# An antibody Fv against a DUF1828 protein

The target is a DUF1828 domain-containing protein from Carnobacteriaceae, possibly a single domain of it. The site is a helical patch of leucines and charged residues, bordered by strands and loops. Every structure and binding outcome here is computed, with nothing measured.

Target: MAQRNSLDNKVKNTTKYSYIVDCIDKQVHLLVDARDVFYNADDEIDCPLDVVLRKNNYTLQDLMNWDAREIRFIQIIDGNETILNSFSLDVNL

Starting Fv: VH: QITLKESGPTLVKPTQTLTLTCTFSGFSFKNPFVTISWIRQPPGKALEWLASISAKDTKVYNPSLKSRLTVTKDTSKNQVVLTMTNMDPVDTATYYCARFDMGYADYWGQGTLVTVSS VL: DIQMTQSPSSLSTSVGDRVTITCRASQDINKFVAWYQQKPGKAPKLLIYDASTLQSGVASRFSGSGSGTDFTFTISSLQPEDVATYFCQQYDSPYYTFGQGTKLEIK

Folding the sequences together gives this model.
Amino acid sequence: MAQRNSLDNKVKNTTKYSYIVDCIDKQVHLLVDARDVFYNADDEIDCPLDVVLRKNNYTLQDLMNWDAREIRFIQIIDGNETILNSFSLDVNL
Amino acid sequence: QITLKESGPTLVKPTQTLTLTCTFSGFSFKNPFVTISWIRQPPGKALEWLASISAKDTKVYNPSLKSRLTVTKDTSKNQVVLTMTNMDPVDTATYYCARFDMGYADYWGQGTLVTVSS
Amino acid sequence: DIQMTQSPSSLSTSVGDRVTITCRASQDINKFVAWYQQKPGKAPKLLIYDASTLQSGVASRFSGSGSGTDFTFTISSLQPEDVATYFCQQYDSPYYTFGQGTKLEIK
């Protein structure tokens, strides 16, 4: 059994993660499955964006229809939000 | 026309480091649904996923091999590079790079056989 | 990790026969299964994704079904060109895993 690099042993009941898609006229909140959160190669907390988009049933066309500009990976601890990473989208995807 | 091609040494000695380059064309590596992954297949055996890298530069490694793997990209050259340290004869396999769109591989390179032998 | 147990490991049937290959996942993986065909000396070719969706350009005799843990791949009428090894792959997890393969031959 391959060992997963998981944060489940370090995550308390009050720690959650989210992706937020920033569009011109709205924000779309993506649910993040805690099982997909891990420490990456640089020992940073990360979550594969393609997995999150797929599990939220979104496609590339959805991002284009929203005119999505930026996606932010957020850690929420006791209601306090921290931006862990952000990703700028190229409108010519 | 989407293409991927693996390049690098075909013969490596035990303990040496393998460096393979995947050169791709015909798609944008800025699509958040796309990753480039490395998969290997020992002769006559099952496929084994090694590593993935995304447009967001998220890197995921097979946990059983994580300490030996490094994956990087150079988007200006349309290249992804795999480095695997401390090669052993059991690592003899055909190594593929593939484009994964939403988690499944719709385009594969032709593969390159890497033999690890004294 | 998520294990994909594929059966049978080999199968020998006649042209025109219905072929059924199964994969079982060690945990619920929703519909996130792909099926690949691999001919000797060649890279795998994607046939089916999301358990049942046929990839563009793939013959309609190929089909897939299932959800959760049990998945089935079917060739409705075996053709000579279908001699190959077939693999399933899960992508519910970013740690992708493949079935061991089913070698299909014509007797």

Numbering is sequential along each chain. Binder residues are marked heavy or light, and all others belong to the target.

## CDR-H1 and the leucine patch

Trial 1 is heavy F33L/T35N. Heavy F33 lies against L53, Y58, T59, L60 and L63, while heavy T35 grazes D50. Computed binding goes up sharply, making this the parent sequence. Heavy L33 contacts L49, D50, L53 and L60, and heavy N35 has no steady partner. Heavy M102 gains D50 and heavy K56 bonds to the S88 backbone, though heavy P32 leaves L53 and L63. The smaller leucine may let the loops settle differently, but neither mutation is tested alone.

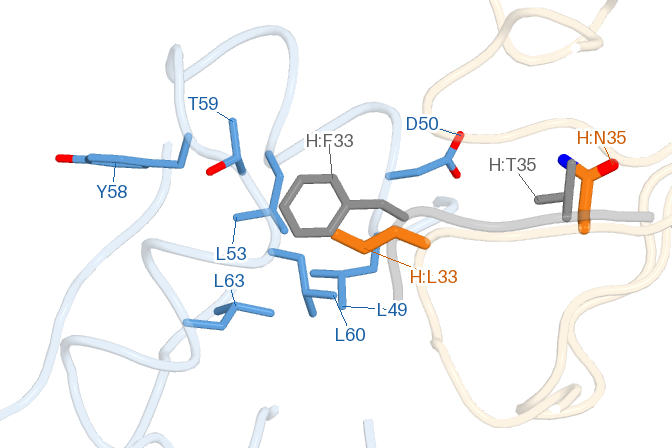
Heavy F33L/T35N near L49, D50, L53 and L60, with old side chains gray, new ones orange and target residues blue. Here and below, any dashes link polar atoms that lie close in one sampled model; a bond that most other predictions lack is treated as absent in the text.

Trial 2 combines heavy P32N with light Q27L. The proline rests on L49, F87, L89 and L93; the glutamine has no lasting contact. The variant is expected to be a much weaker binder. Heavy N32 loses that hydrophobic cluster and light L27 only brushes R35. Losing proline's rigid, nonpolar ring probably outweighs a new salt bridge from light D92 to R35.

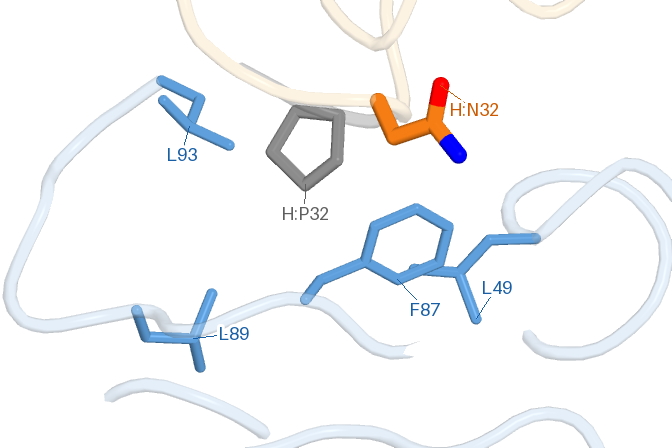
Heavy P32N beside L49, F87, L89 and L93.

## The loops around D50 and R54

Trial 3 pairs heavy G103Y with light F32L. The glycine skims D50 and R54, and the phenylalanine leans on R54 and K55. By the model, this Fv is far less likely to bind. It has no reliable placement, so contacts cannot explain the result, though crowding at the glycine position is plausible.

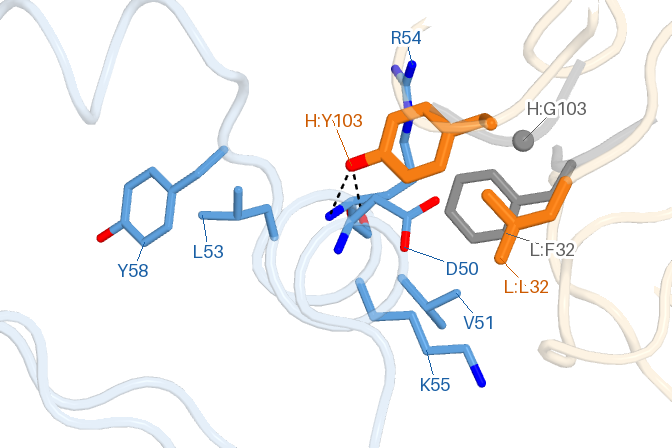
Heavy G103Y and light F32L with D50, R54 and K55.

Trial 4 changes the same positions and a lysine that touches A41, giving heavy K59F/G103H with light F32Y. Computed binding goes down. The Fv adopts a different pose: heavy H103 hydrogen-bonds to D36 and the R35 backbone, light Y32 lies on R35, and heavy F59 grazes F38. These contacts apparently do not compensate for the original arrangement.

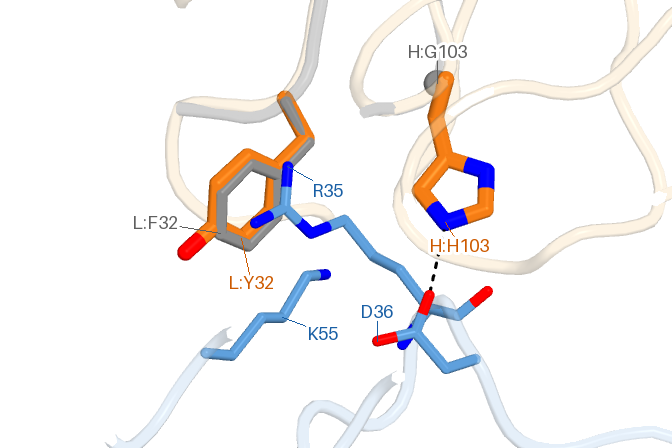
Heavy G103H and light F32Y near R35, D36 and K55, with the old binder laid onto the new pose.

Trial 5 is heavy N31Q/G103D with light F32D. Heavy N31 contacts L60, while the other two flank R54. The set is predicted to destabilize the complex severely, and no dependable pose emerges. Acids might seem suited to R54 and K55, but they remove an aromatic surface and may repel D50.

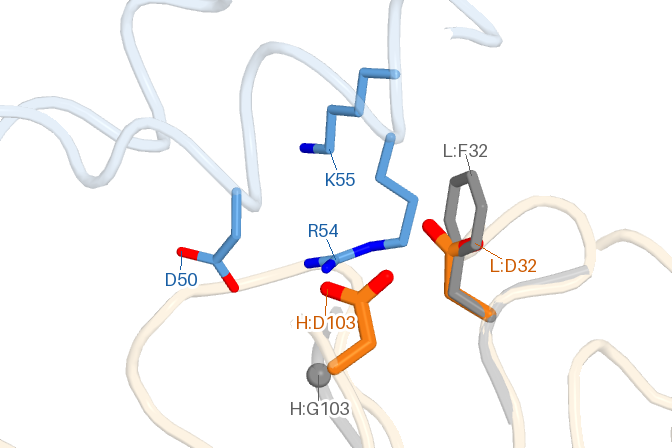
Heavy G103D and light F32D near D50, R54 and K55, with the variant laid onto the earlier pose.

Trial 6 makes heavy L33V/K59N and light Y96S. The leucine covers L49, D50, L53 and L60, the lysine meets A41, and the tyrosine just reaches D50. Computed binding is about level, and the parent sequence stays. Heavy V33 keeps D50 and L60, heavy N59 has only glancing contacts, and light S96 has no steady ones. Heavy T58 gains P48, perhaps offsetting valine's shorter reach.

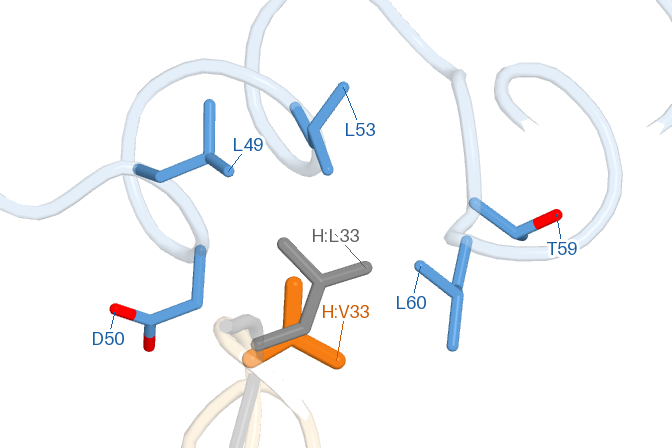
Heavy L33V among L49, D50, L53 and L60.

Trial 7 introduces heavy G103E and light Q27D/F32Y, replacing the pair beside R54 and an unengaged glutamine. A much weaker binder is expected, with no trustworthy pose to inspect. Every replacement of heavy G103 fares poorly, suggesting limited room, but each also changes light F32, so the effects cannot be separated.

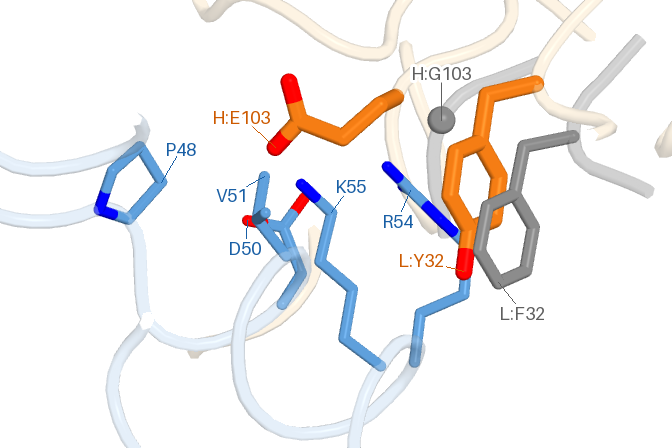
Heavy G103E and light F32Y with D50, V51, R54 and K55.

## CDR-L3 and CDR-H2

Trial 8 is light D92Y/Y95F. Light D92 forms a salt bridge and a backbone hydrogen bond with K55, and light Y95 brushes F38. The pair is predicted to stabilize the complex and joins the parent sequence. Light Y92 now lies against K55, and light F95 grazes R35. Heavy T58 gains packing with D46 and P48, while heavy Y61 loses A41. A ring along lysine's hydrocarbon stem may serve better than a salt bridge, though either mutation could contribute.

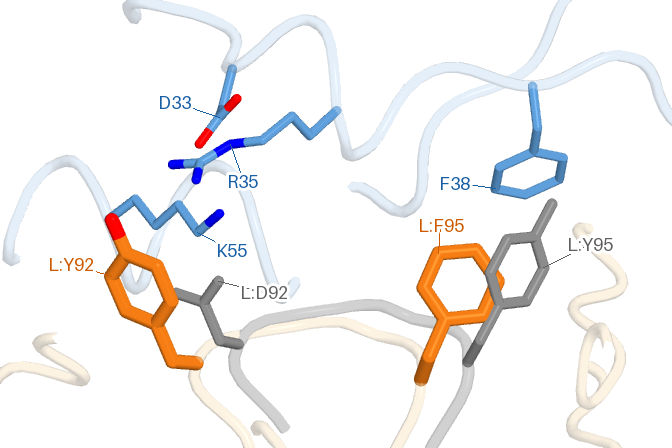
Light D92Y/Y95F near R35, F38 and K55.

Trial 9, heavy S28L/K56R, changes a serine with no regular partner and a lysine resting on F87. Computed binding hardly moves, so neither is kept. Heavy L28 remains unengaged, heavy R56 still meets F87, and heavy P32 loses L89. Both long basic side chains seem able to supply the F87 contact.

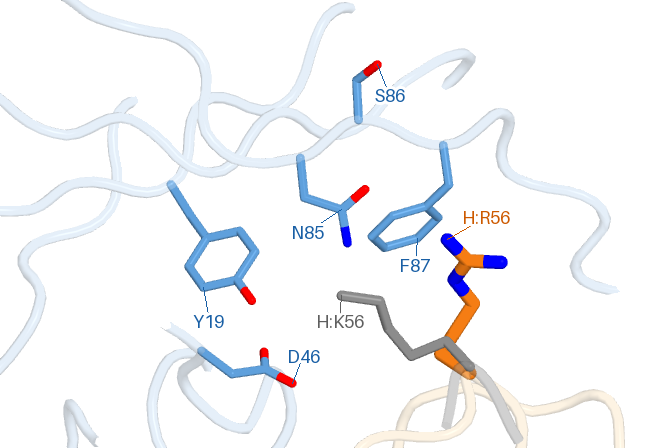
Heavy K56R with Y19, D46 and F87.

Trial 10 joins heavy T58Y to light F32Y. The threonine hydrogen-bonds to D46 and sits against D46 and P48; the phenylalanine contacts R54. The model makes binding much less likely. Heavy Y58 keeps P48 but trades D46 for a bond to D50, while light Y32 adds one to the R54 backbone. Losing D46 or accommodating the added bulk may cost more than these bonds return.

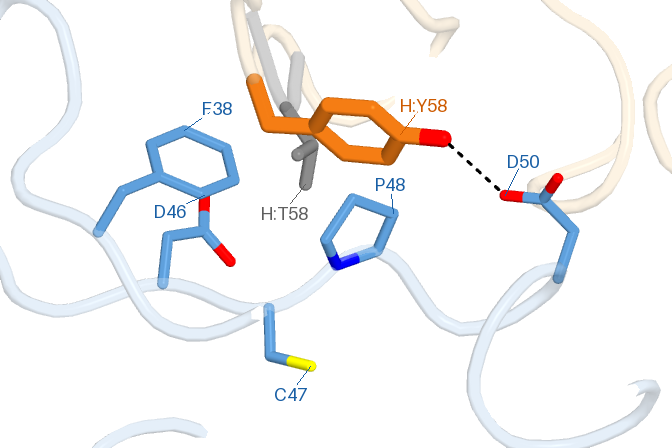
Heavy T58Y beside D46, P48 and D50.

Trial 11 is heavy S54Y with light N30S/Y92F. Of the old residues, only light Y92 has a steady contact, with K55. This is expected to be a stronger binder and becomes the parent sequence. Heavy Y54 lies against P48 and D50 and hydrogen-bonds to D50. Light F92 keeps K55 and adds a backbone hydrogen bond to it, while light S30 stays unengaged. The tyrosine plausibly fills unused space, although its share is not isolated.

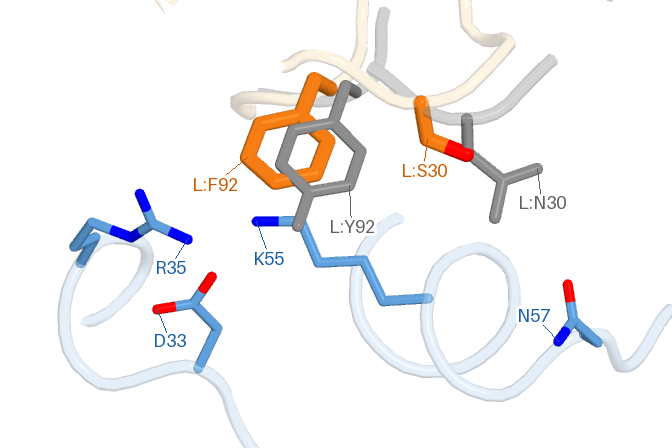
Light N30S/Y92F with R35, K55 and N57.

## The central helix and its rim

Trial 12 makes heavy L33F/Y54F and light S93G. Heavy L33 occupies the leucine patch, heavy Y54 bonds to D50, and light S93 skims D36 and R54. Computed binding drops steeply. Heavy F33 adds L63 and light G93 makes a backbone bond to R54, but heavy F54 cannot hydrogen-bond to D50. Also lost are the salt bridge from heavy K30 to D90 and the bonds from heavy K56 to S88 and light F92 to K55. The missing hydroxyl and a bulkier CDR-H1 may both disturb the fit.

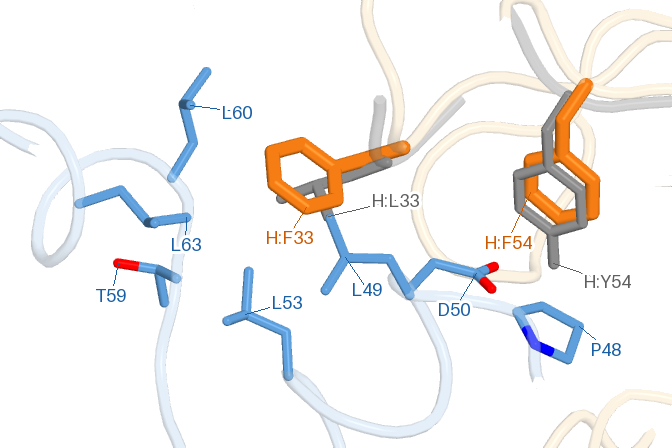
Heavy L33F/Y54F among P48, D50, L53, L60 and L63.

Trial 13 combines heavy N31S/M102Q with light F32E. Heavy N31 touches L93, heavy M102 spans D50, L53 and R54, and light F32 rests on R54. These mutations are predicted to destabilize the complex greatly. Heavy S31 scarcely reaches L93, heavy Q102 retains only a backbone bond to R54, and light E32 forms a salt bridge with R54. Charge pairing seems a poor substitute for nonpolar packing here.

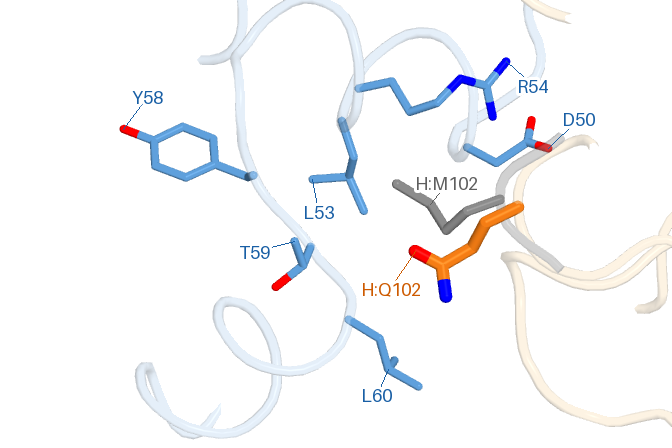
Heavy M102Q beside D50, L53 and R54.

Trial 14, heavy N31G with light Y96H, alters the asparagine on L93 and the tyrosine grazing D50. By the model, the variant is less likely to bind. Neither new residue holds a contact. Since trial 6 tolerates losing that tyrosine, suspicion falls on the glycine, which may loosen CDR-H1; heavy K30 also loses D90. A histidine-specific penalty remains possible.

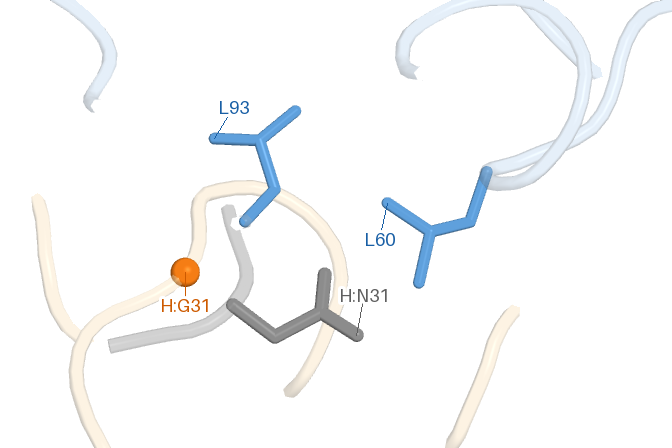
Heavy N31G with L60 and L93.

Trial 15 is heavy T58Q with light F92Y. The threonine engages D46 and P48, and the phenylalanine engages K55. Computed binding is essentially unchanged, and the parent sequence stands. Heavy Q58 bonds to Y19, D46 and the C47 backbone, while light Y92 keeps K55 and bonds to R35. Preserving the D46 and K55 contacts may matter more than adding hydrogen bonds, which must compete with water.

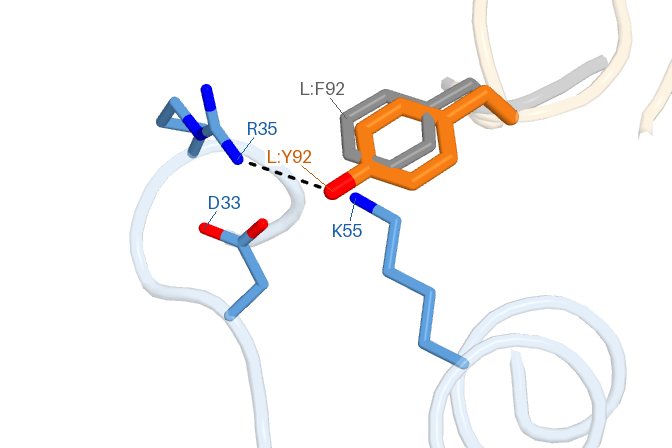
Light F92Y near D33, R35 and K55.

Trial 16 is heavy N31V/L33Q/M102I, at positions touching L93, the leucine patch and the helix around R54, respectively. The result is expected to be a far weaker binder. Heavy V31 adds L60, but heavy Q33 loses L49 and L53, and heavy I102 loses D50 and L53. Valine at heavy 33 sheds the same contacts without an overall penalty in trial 6, so glutamine's polarity or the loss of methionine's reach is the likelier cause.

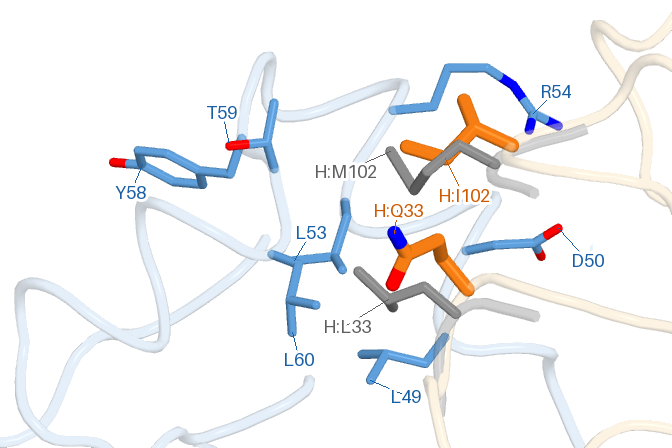
Heavy L33Q/M102I among L49, D50, L53, R54 and L60.

Trial 17 pairs heavy K30L with light Q27E. The lysine has a salt bridge to D90, and the glutamine brushes R35. Predicted stability is about the same, and neither mutation is retained. Heavy L30 only grazes D90 and N92, while light E27 pairs with R35, so one peripheral salt bridge may replace another.

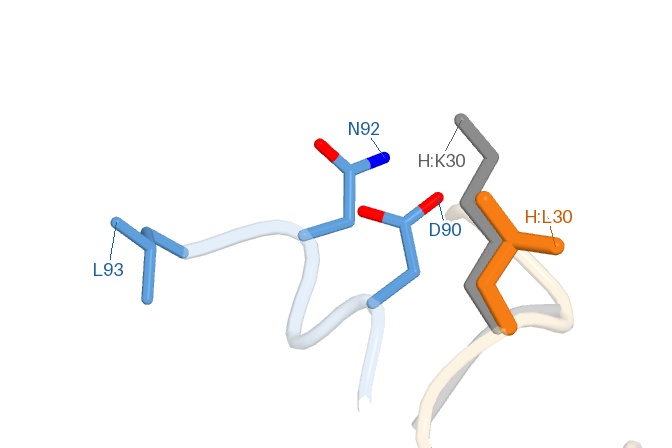
Heavy K30L beside D90, N92 and L93.

## What the target wants

The best design comes from trial 11 and carries heavy F33L/T35N/S54Y and light N30S/D92F/Y95F. It is expected to be a much stronger binder than the start, and its interface is predicted with confidence.

Final Fv: VH: QITLKESGPTLVKPTQTLTLTCTFSGFSFKNPLVNISWIRQPPGKALEWLASIYAKDTKVYNPSLKSRLTVTKDTSKNQVVLTMTNMDPVDTATYYCARFDMGYADYWGQGTLVTVSS VL: DIQMTQSPSSLSTSVGDRVTITCRASQDISKFVAWYQQKPGKAPKLLIYDASTLQSGVASRFSGSGSGTDFTFTISSLQPEDVATYFCQQYFSPFYTFGQGTKLEIK

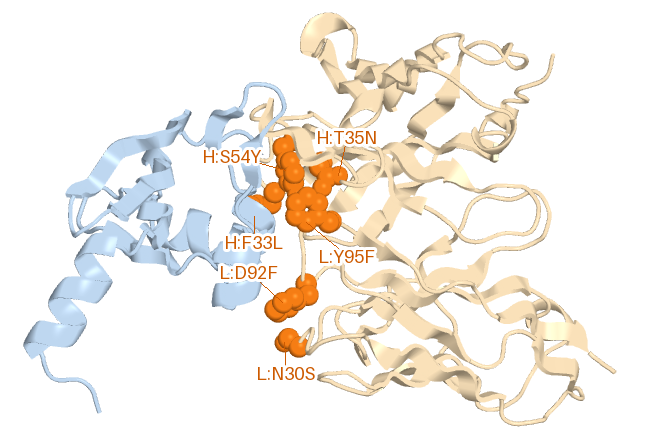
The final complex, with the target pale blue, the binder pale orange and side chains that differ from the start as orange spheres.

The predictions favor compact nonpolar residues on the hydrophobic patch: heavy P32 against L49, F87 and L89, and leucine or possibly valine at heavy 33, with heavy N31 alongside on L93. Near the acidic residues they favor side chains that both pack and donate a hydrogen bond, heavy Y54 for D50 and heavy T58 for D46, although glutamine also serves at the latter. Around R54 and K55 they favor flexible heavy M102 and aromatic rings at light 32, 91 and 92, while light P94 covers P48 and V51.

Mutations come in groups, so the cautions are inferences. The predictions argue against polar replacements at heavy 32, 33 or 102, large rings at heavy 33 or 58, glycine at heavy 31, and changing the heavy G103 and light F32 pair. They give little reward for extra salt bridges or hydrogen bonds that come at the expense of this central packing.